Edits to a minibinder against a Pantoea MobA-like protein

The target is a MobA-like NTP transferase domain-containing protein from an unclassified Pantoea, possibly just one domain of it.

Target sequence: MKIAIVMMAAGFSRRFHQQSGEHKLLAQLNGKPLLQHTLQQATASGLDLFVVTRPDQTAIRALIAPATAVLCDSHGLGDSIAAGVAASSGYDGWLIALGDMPFITTDSYQAVSAALADAAD

Starting minibinder, 92 residues: RRRRPSFRSILILIYDDDDDVLYFIIIFVYDDHLEVRLYVYRNGRITRLGRQRRTFDRRRTSRHRFSFRAPNGRIFRIEIIIEPDRVIIIIQ

Folding the sequences together gives this model.
Amino acid sequence: MKIAIVMMAAGFSRRFHQQSGEHKLLAQLNGKPLLQHTLQQATASGLDLFVVTRPDQTAIRALIAPATAVLCDSHGLGDSIAAGVAASSGYDGWLIALGDMPFITTDSYQAVSAALADAAD
Amino acid sequence: RRRRPSFRSILILIYDDDDDVLYFIIIFVYDDHLEVRLYVYRNGRITRLGRQRRTFDRRRTSRHRFSFRAPNGRIFRIEIIIEPDRVIIIIQ
Repeated sequence: MKIAIVMMAAGFSRRFHQQSGEHKLLAQLNGKPLLQHTLQQATASGLDLFVVTRPDQTAIRALIAPATAVLCDSHGLGDSIAAGVAASSGYDGWLIALGDMPFITTDSYQAVSAALADAAD
Repeated sequence: RRRRPSFRSILILIYDDDDDVLYFIIIFVYDDHLEVRLYVYRNGRITRLGRQRRTFDRRRTSRHRFSFRAPNGRIFRIEIIIEPDRVIIIIQ
């Protein structure tokens, strides 16, 4: 079973932006953008990583490399999942992760992907 | 077991900040049925909290709603719409 991570980063962050003047994914945690923390844990898992974001979110797009950017004018989480899966058509299973979850560890991504592979058989 | 690999596996990660626990939902879509499972990952261990199955005729659109209650009282709701040419997942 070939598994990819599809990370959701296409939300508008309206409530957070109203309070802080910035996008939630760009807000800093220990001196780094929140999304960058999330990306680091996911990337270290060794799984191929696709990040769904909006074309107009240039600051978010700048953080994605070396993961694959999937550009989507998303109308909700379902649109983002569909876009990410369509961009990763060579895979059999997808781990859907949110970009604002920096505390999901590399070990968690690895354990969960192994569980998916085992459960499929 | 299957005539063609129509099963696609989608796993949705849901982190609970309050309890510092990772839940995840696995959706298996086969030619004529789907299965949805809820798990928790905590302290290096994975525990299955629930499993539900539904049959369907892929030639017709069908709508399937699932609810799972976690031990802490949290309720996970998912809706899966099976269409002849796609699968739509809605998470509440």

The site centres on a target strand, Gly93 to Ala97, and a helix running from about Asp107 to Ala120, with a loop between them. The binder's first strand pairs with the target strand through backbone hydrogen bonds, while its sheet faces the helix. All structures and binding changes here come from a computational model that scores predicted interfaces, and none is measured. Each trial edits the incumbent, meaning the best binder so far.

Trial 1. I10Q+L22Y+R37L scores far below the incumbent. Binder Ile10 had packed against target Ile96, Leu22 against target Ile104, and Arg37 had only grazed target Ala119. The variant has no reliable pose, so its contacts cannot be read. Adding polar groups at two hydrophobic contacts may be the problem, but the edits cannot be separated.

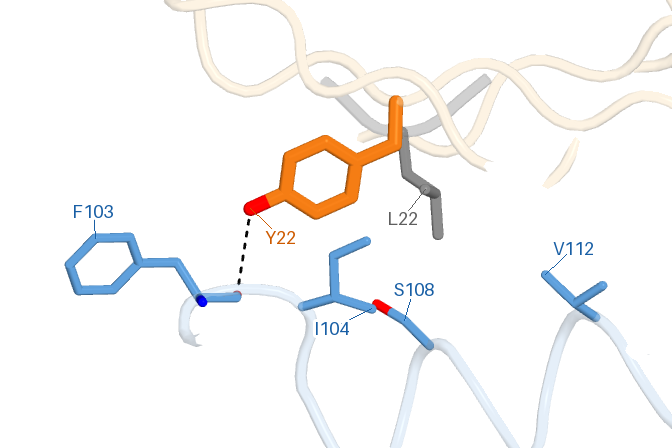
L22Y near target Phe103, Ile104, Ser108 and Val112, with the old side chain gray, the new one orange and target residues blue. The close-ups each come from a single predicted structure, whose polar contacts are dashed; some don't hold up in repeat predictions, and the text doesn't count them.

Trial 2. I78V is predicted to be tolerated, with little change. This position in the binder's sixth strand makes no lasting target contact as either residue, which probably explains why losing a methyl group matters so little. The incumbent stays.

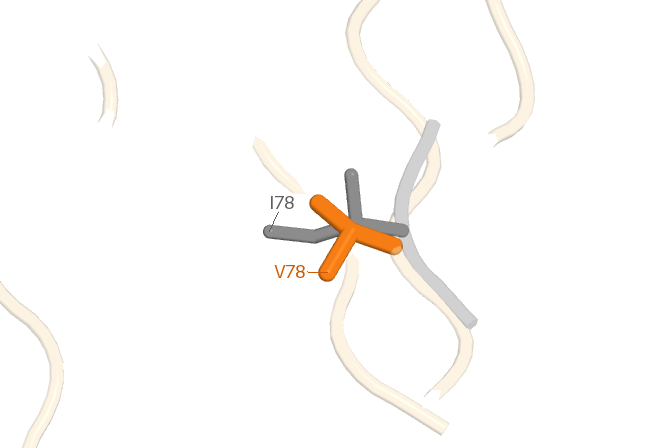
I78V, with no target residue close enough to draw.

Trial 3. With R1K+Y15F+F24W, predicted affinity is much lower. Binder Tyr15 had rested on target Met101, Phe103 and Ile104, whereas Phe15 makes no steady contact. Trp24 spreads beyond target Val112 to Ser108, Ala111 and Ala115, and Lys1 reaches target Ile81. However, the pose shifts and binder Ser9 loses its backbone hydrogen bond to target Trp94. The larger ring may push the sheet out of place, though no edit is isolated.

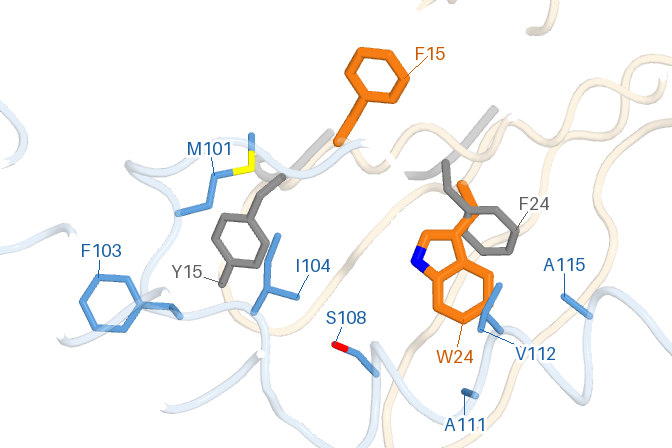
F24W and Y15F near target Met101, Phe103, Ile104 and Val112.

Trial 4. L13I scores below the incumbent. This first-strand position keeps its backbone bond to target Ile96, but trades packing on target Ala97, Tyr109 and Val112 for Leu95 and Ile104. Binder Tyr15 also loses target Phe103. Isoleucine branches closer to the backbone than leucine, so it probably fits the space between strand and helix less well.

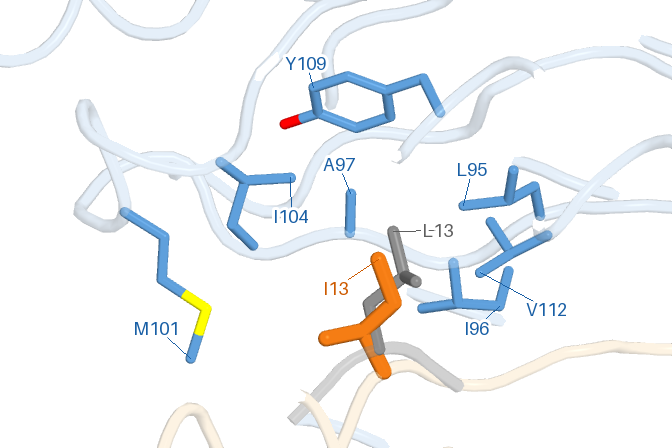
L13I among target Leu95, Ala97, Ile104, Tyr109 and Val112.

Trial 5. S6P scores above the incumbent and replaces it. Binder Ser6, in the loop before the first strand, had no steady contact, and Pro6 only brushes target Ala120. That hardly explains the gain, although proline may help by stiffening the approach to the strand.

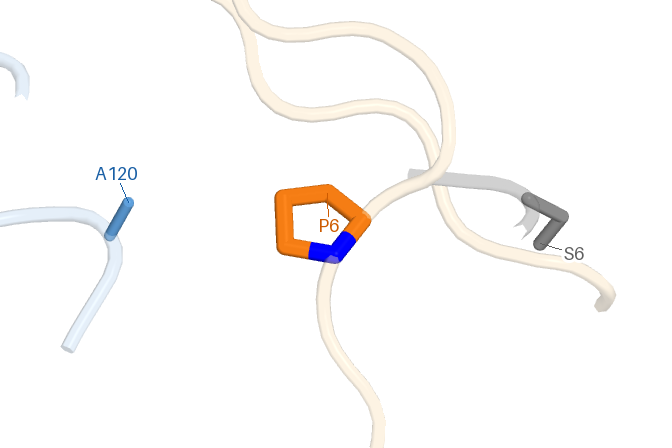
S6P beside target Ala120, with the old binder laid onto the new pose.

Trial 6. Y41R leaves predicted affinity essentially unchanged. Like tyrosine, arginine at this third-strand position lies against target Ser108 and Ala111, and it adds a hydrogen bond to Ser108. The bond brings no evident benefit, perhaps because water competes for it. Tyr41 stays.

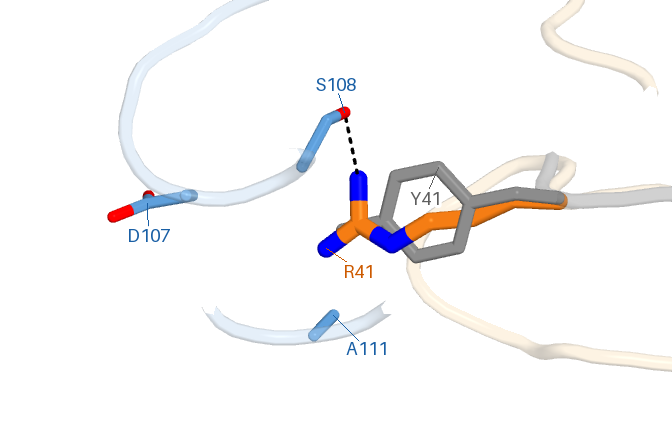
Y41R beside target Asp107, Ser108 and Ala111.

Trial 7. R8T+S9G+Y41I is predicted to be severely damaging. Binder Thr8 loses arginine's faint contact with target Val85 and Trp94, and Ile41 gives up target Ala111 while only skimming Ser108. Gly9 keeps the backbone bond to target Trp94. These losses look modest for such a drop, so glycine's flexibility may be loosening the paired strand, but that is untested alone.

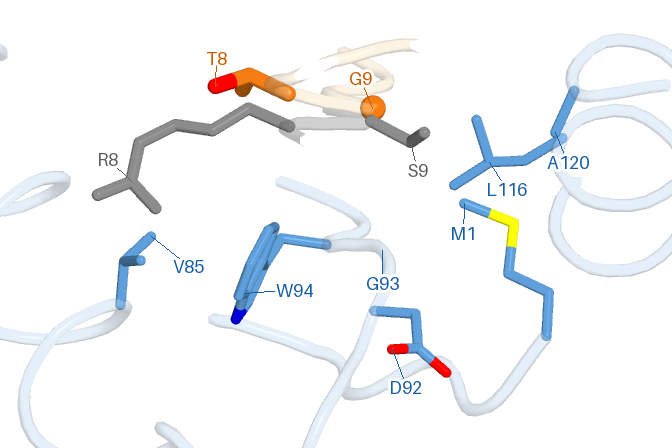
S9G and R8T near target Val85, Asp92, Gly93 and Trp94.

Trial 8. L11R lowers predicted affinity sharply. Binder Leu11 had packed against target Leu95, Val112 and Leu116. Arginine keeps the strand pairing, reaches target Ile3 and hydrogen bonds to the helix backbone at Val112 and Ala115, but loses Leu116. Binder Ile26 also loses target Leu116, and Phe28 loses target Ala120. The new bonds probably cannot repay the cost of putting a long, charged side chain among hydrophobic ones.

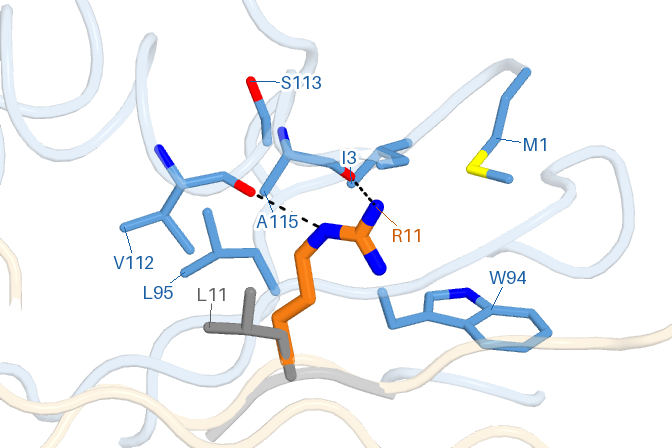
L11R among target Ile3, Leu95, Val112 and Ala115.

Trial 9. L11F+I12F+F28H scores well below the incumbent, a large loss. Binder Phe11 and Phe12 keep the old contacts and add target Ile3 and Ile81, respectively. His28 only grazes target Leu116, Ala119 and Ala120, where phenylalanine had packed, and binder Leu13 loses target Ala97. Crowding along the strand and a more polar ring at the helix end could both contribute.

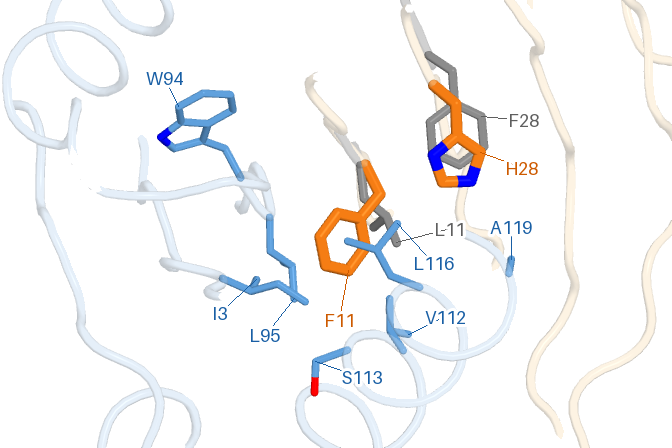
L11F and F28H near target Ile3, Leu95, Val112, Leu116 and Ala119.

Trial 10. For L13Q+F24L+Y41M, predicted affinity is far lower. Binder Leu13 had nestled among target Ala97, Ile104, Tyr109 and Val112, with Phe24 on target Val112 and Ala115, and Tyr41 on target Ser108 and Ala111. No dependable pose emerges for the variant. A polar amide in the largely hydrophobic pocket around position 13 is a plausible cause, though not an isolated one.

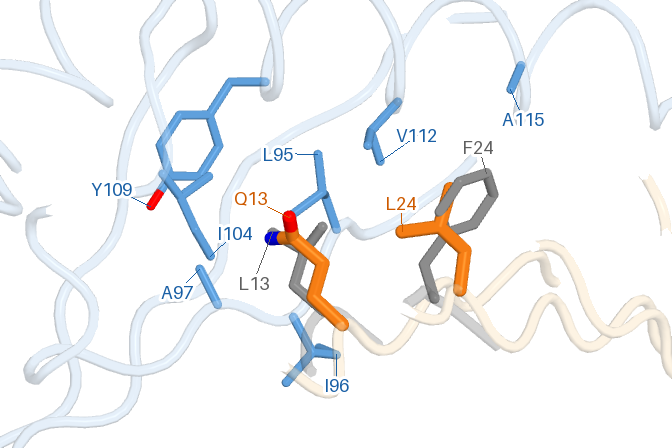
L13Q and F24L near target Ala97, Ile104, Tyr109, Val112 and Ala115.

Trial 11. I10L+L11D+F28I is predicted to be damaging. Binder Leu10 still meets target Ile96, and Asp11 keeps leucine's backbone bonds and neighbours. Ile28 retains only target Ala119, while binder Ile26 picks up target Ala115 and Ala119. A carboxylate against target Leu95, Val112 and Leu116 is likely costly even with the contacts preserved, but reduced packing at position 28 may share the blame.

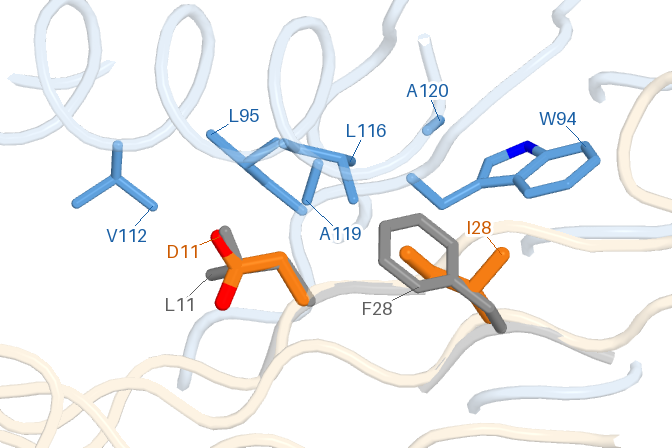
L11D and F28I near target Leu95, Val112, Leu116 and Ala119.

Trial 12. I12V scores level with the incumbent and is not kept. Both residues pack against target Ile96 from the binder's first strand. Valine keeps the branched, strand-friendly shape, and the extra methyl group appears dispensable.

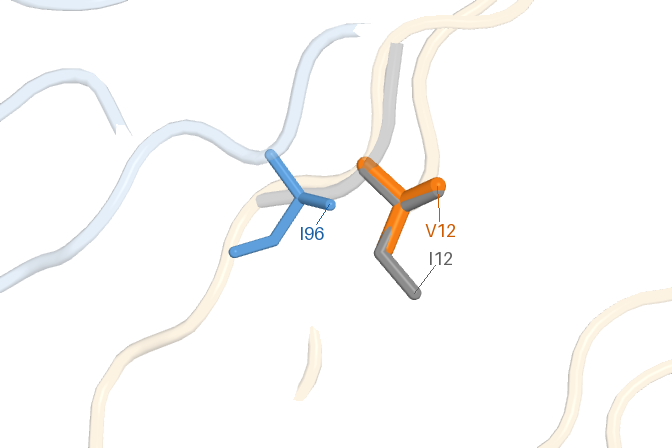
I12V against target Ile96.

Trial 13. With D20G+Y41R+S67R, predicted affinity is lower. Binder Arg41 forms a salt bridge with target Asp107, hydrogen bonds to Ser108 and stays on Ala111. Positions 20 and 67 have no steady target contact before or after, so the contacts do not explain the loss. Since Y41R alone was neutral, suspicion falls on the other edits, perhaps through the binder's own fold.

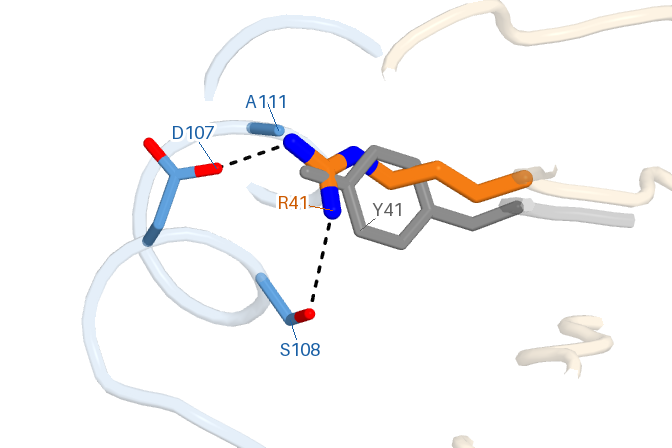
Y41R near target Asp107, Ser108 and Ala111.

Trial 14. P5R+F28L+E35D is predicted to be advantageous, and it becomes the incumbent. Binder Arg5 forms a salt bridge with target Asp121, where proline had no steady contact. Leu28 keeps target Ala119 and Ala120 but releases Leu116, which binder Ser9 now packs against. Binder Pro6 settles onto target Ala120 and Ile26 gains target Ala119, while position 35 stays off the interface. The fit around the helix end may be better, but no single edit can take the credit.

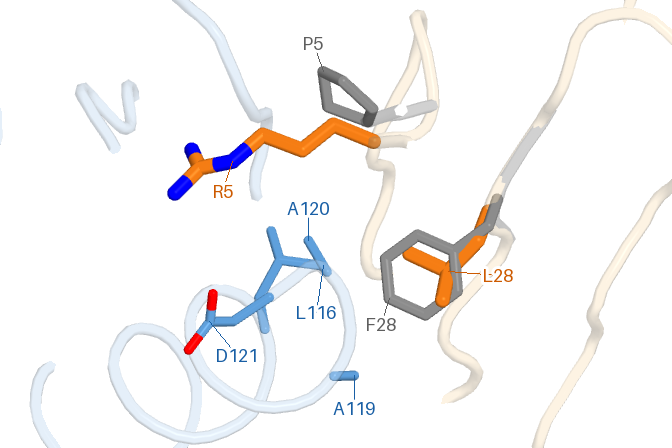
F28L and P5R near target Leu116, Ala119, Ala120 and Asp121.

Trial 15. S9T+I26A+I91L falls below the incumbent in score. Binder Thr9 keeps serine's contacts, and Leu91 stays on target Leu77. Ala26, in the second strand, loses isoleucine's hold on target Leu116 and Ala119, while binder Leu11 and Leu13 both lose target Val112. Shortening position 26 probably leaves the helix less supported, although the other edits could contribute.

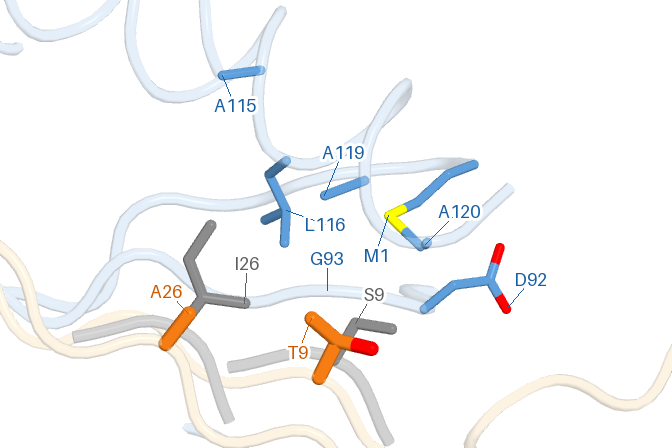
S9T and I26A near target Gly93, Ala115, Leu116 and Ala119.

Trial 16. Y41T is predicted to be tolerated, with no real gain or loss. Binder Thr41 gives up tyrosine's packing on target Ser108 and Ala111 and only brushes Val112. Together with Y41R, this suggests the position contributes little. Tyr41 again stays.

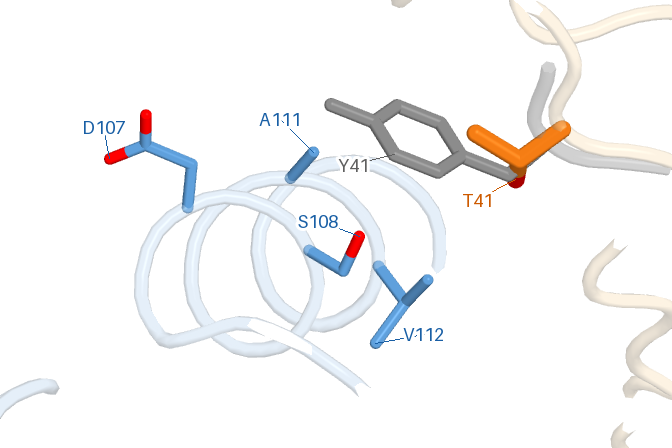
Y41T near target Ser108, Ala111 and Val112.

Trial 17. I26N+L28F+I91V is predicted to be very damaging. Binder Asn26 makes only glancing contact with target Ala115 and Leu116, where isoleucine had packed on Leu116 and Ala119. Phe28 exchanges target Ala120 for Leu116, Val91 leaves target Leu77, and binder Arg5 loses its salt bridge. As with alanine, the loss of hydrophobic bulk at position 26 is a likely contributor.

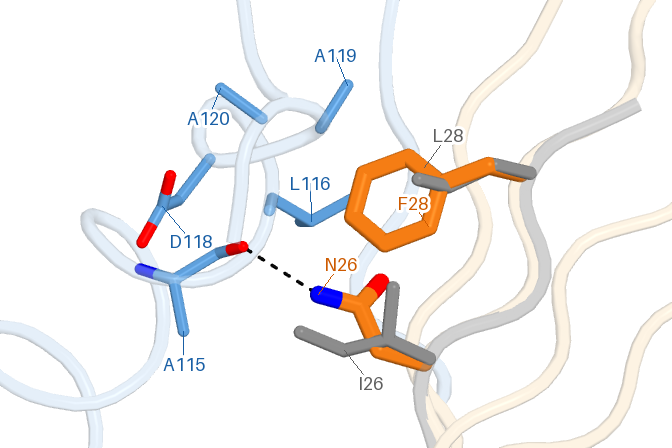
L28F and I26N near target Ala115, Leu116, Ala119 and Ala120.

Trial 18. I91V alone scores about the same as the incumbent, which stays. Here valine, in the binder's seventh strand, keeps isoleucine's contact with target Leu77. The salt bridge between binder Arg5 and target Asp121 disappears without evident cost, so it is probably not essential. The result also points to positions 26 and 28 as the main source of the previous trial's loss.

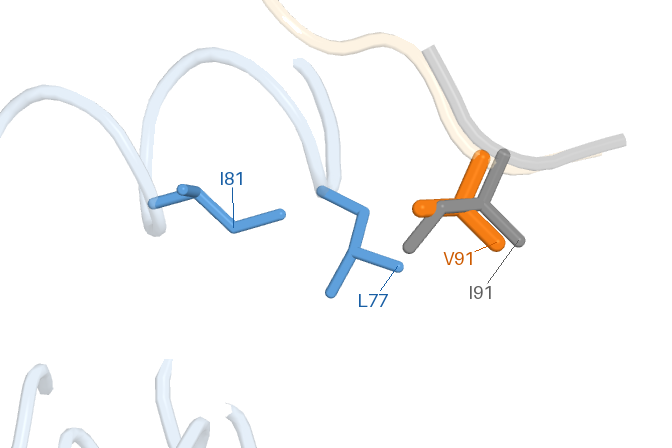
I91V near target Leu77 and Ile81.

The best design overall is that of trial 14, carrying P5R+S6P+F28L+E35D. It scores far above the start, and its predicted interface is confident.

Final sequence: RRRRRPFRSILILIYDDDDDVLYFIIILVYDDHLDVRLYVYRNGRITRLGRQRRTFDRRRTSRHRFSFRAPNGRIFRIEIIIEPDRVIIIIQ

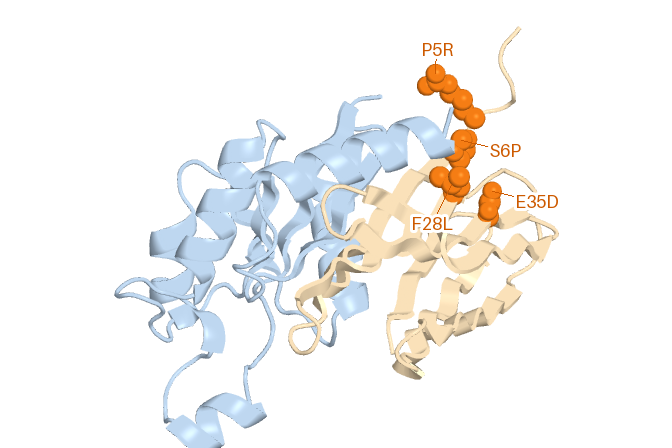
The final complex, with the target pale blue, the binder pale orange and side chains that differ from the start as orange spheres.

The predictions favor a binder that pairs its backbone with target Trp94 and Ile96, through positions 9, 11 and 13, and covers the neighbouring helix with well-fitted hydrophobic side chains. The clearest preferences are leucine at 11, facing target Leu95, Val112 and Leu116, and leucine at 13, facing target Ala97, Ile104, Tyr109 and Val112. Proline at 6 is the only gain traced to a single edit. Combined edits give weaker support to tyrosine at 15, phenylalanine at 24, isoleucine at 26 and leucine at 28. Binder positions 12, 78 and 91 accept valine, and 41 accepts arginine or threonine.

The predictions argue against charge at 11, isoleucine at 13 and, less certainly, small or polar residues at 26, glycine at 9 and larger rings in the core of the interface. Extra hydrogen bonds or salt bridges do not reliably raise predicted affinity at this site.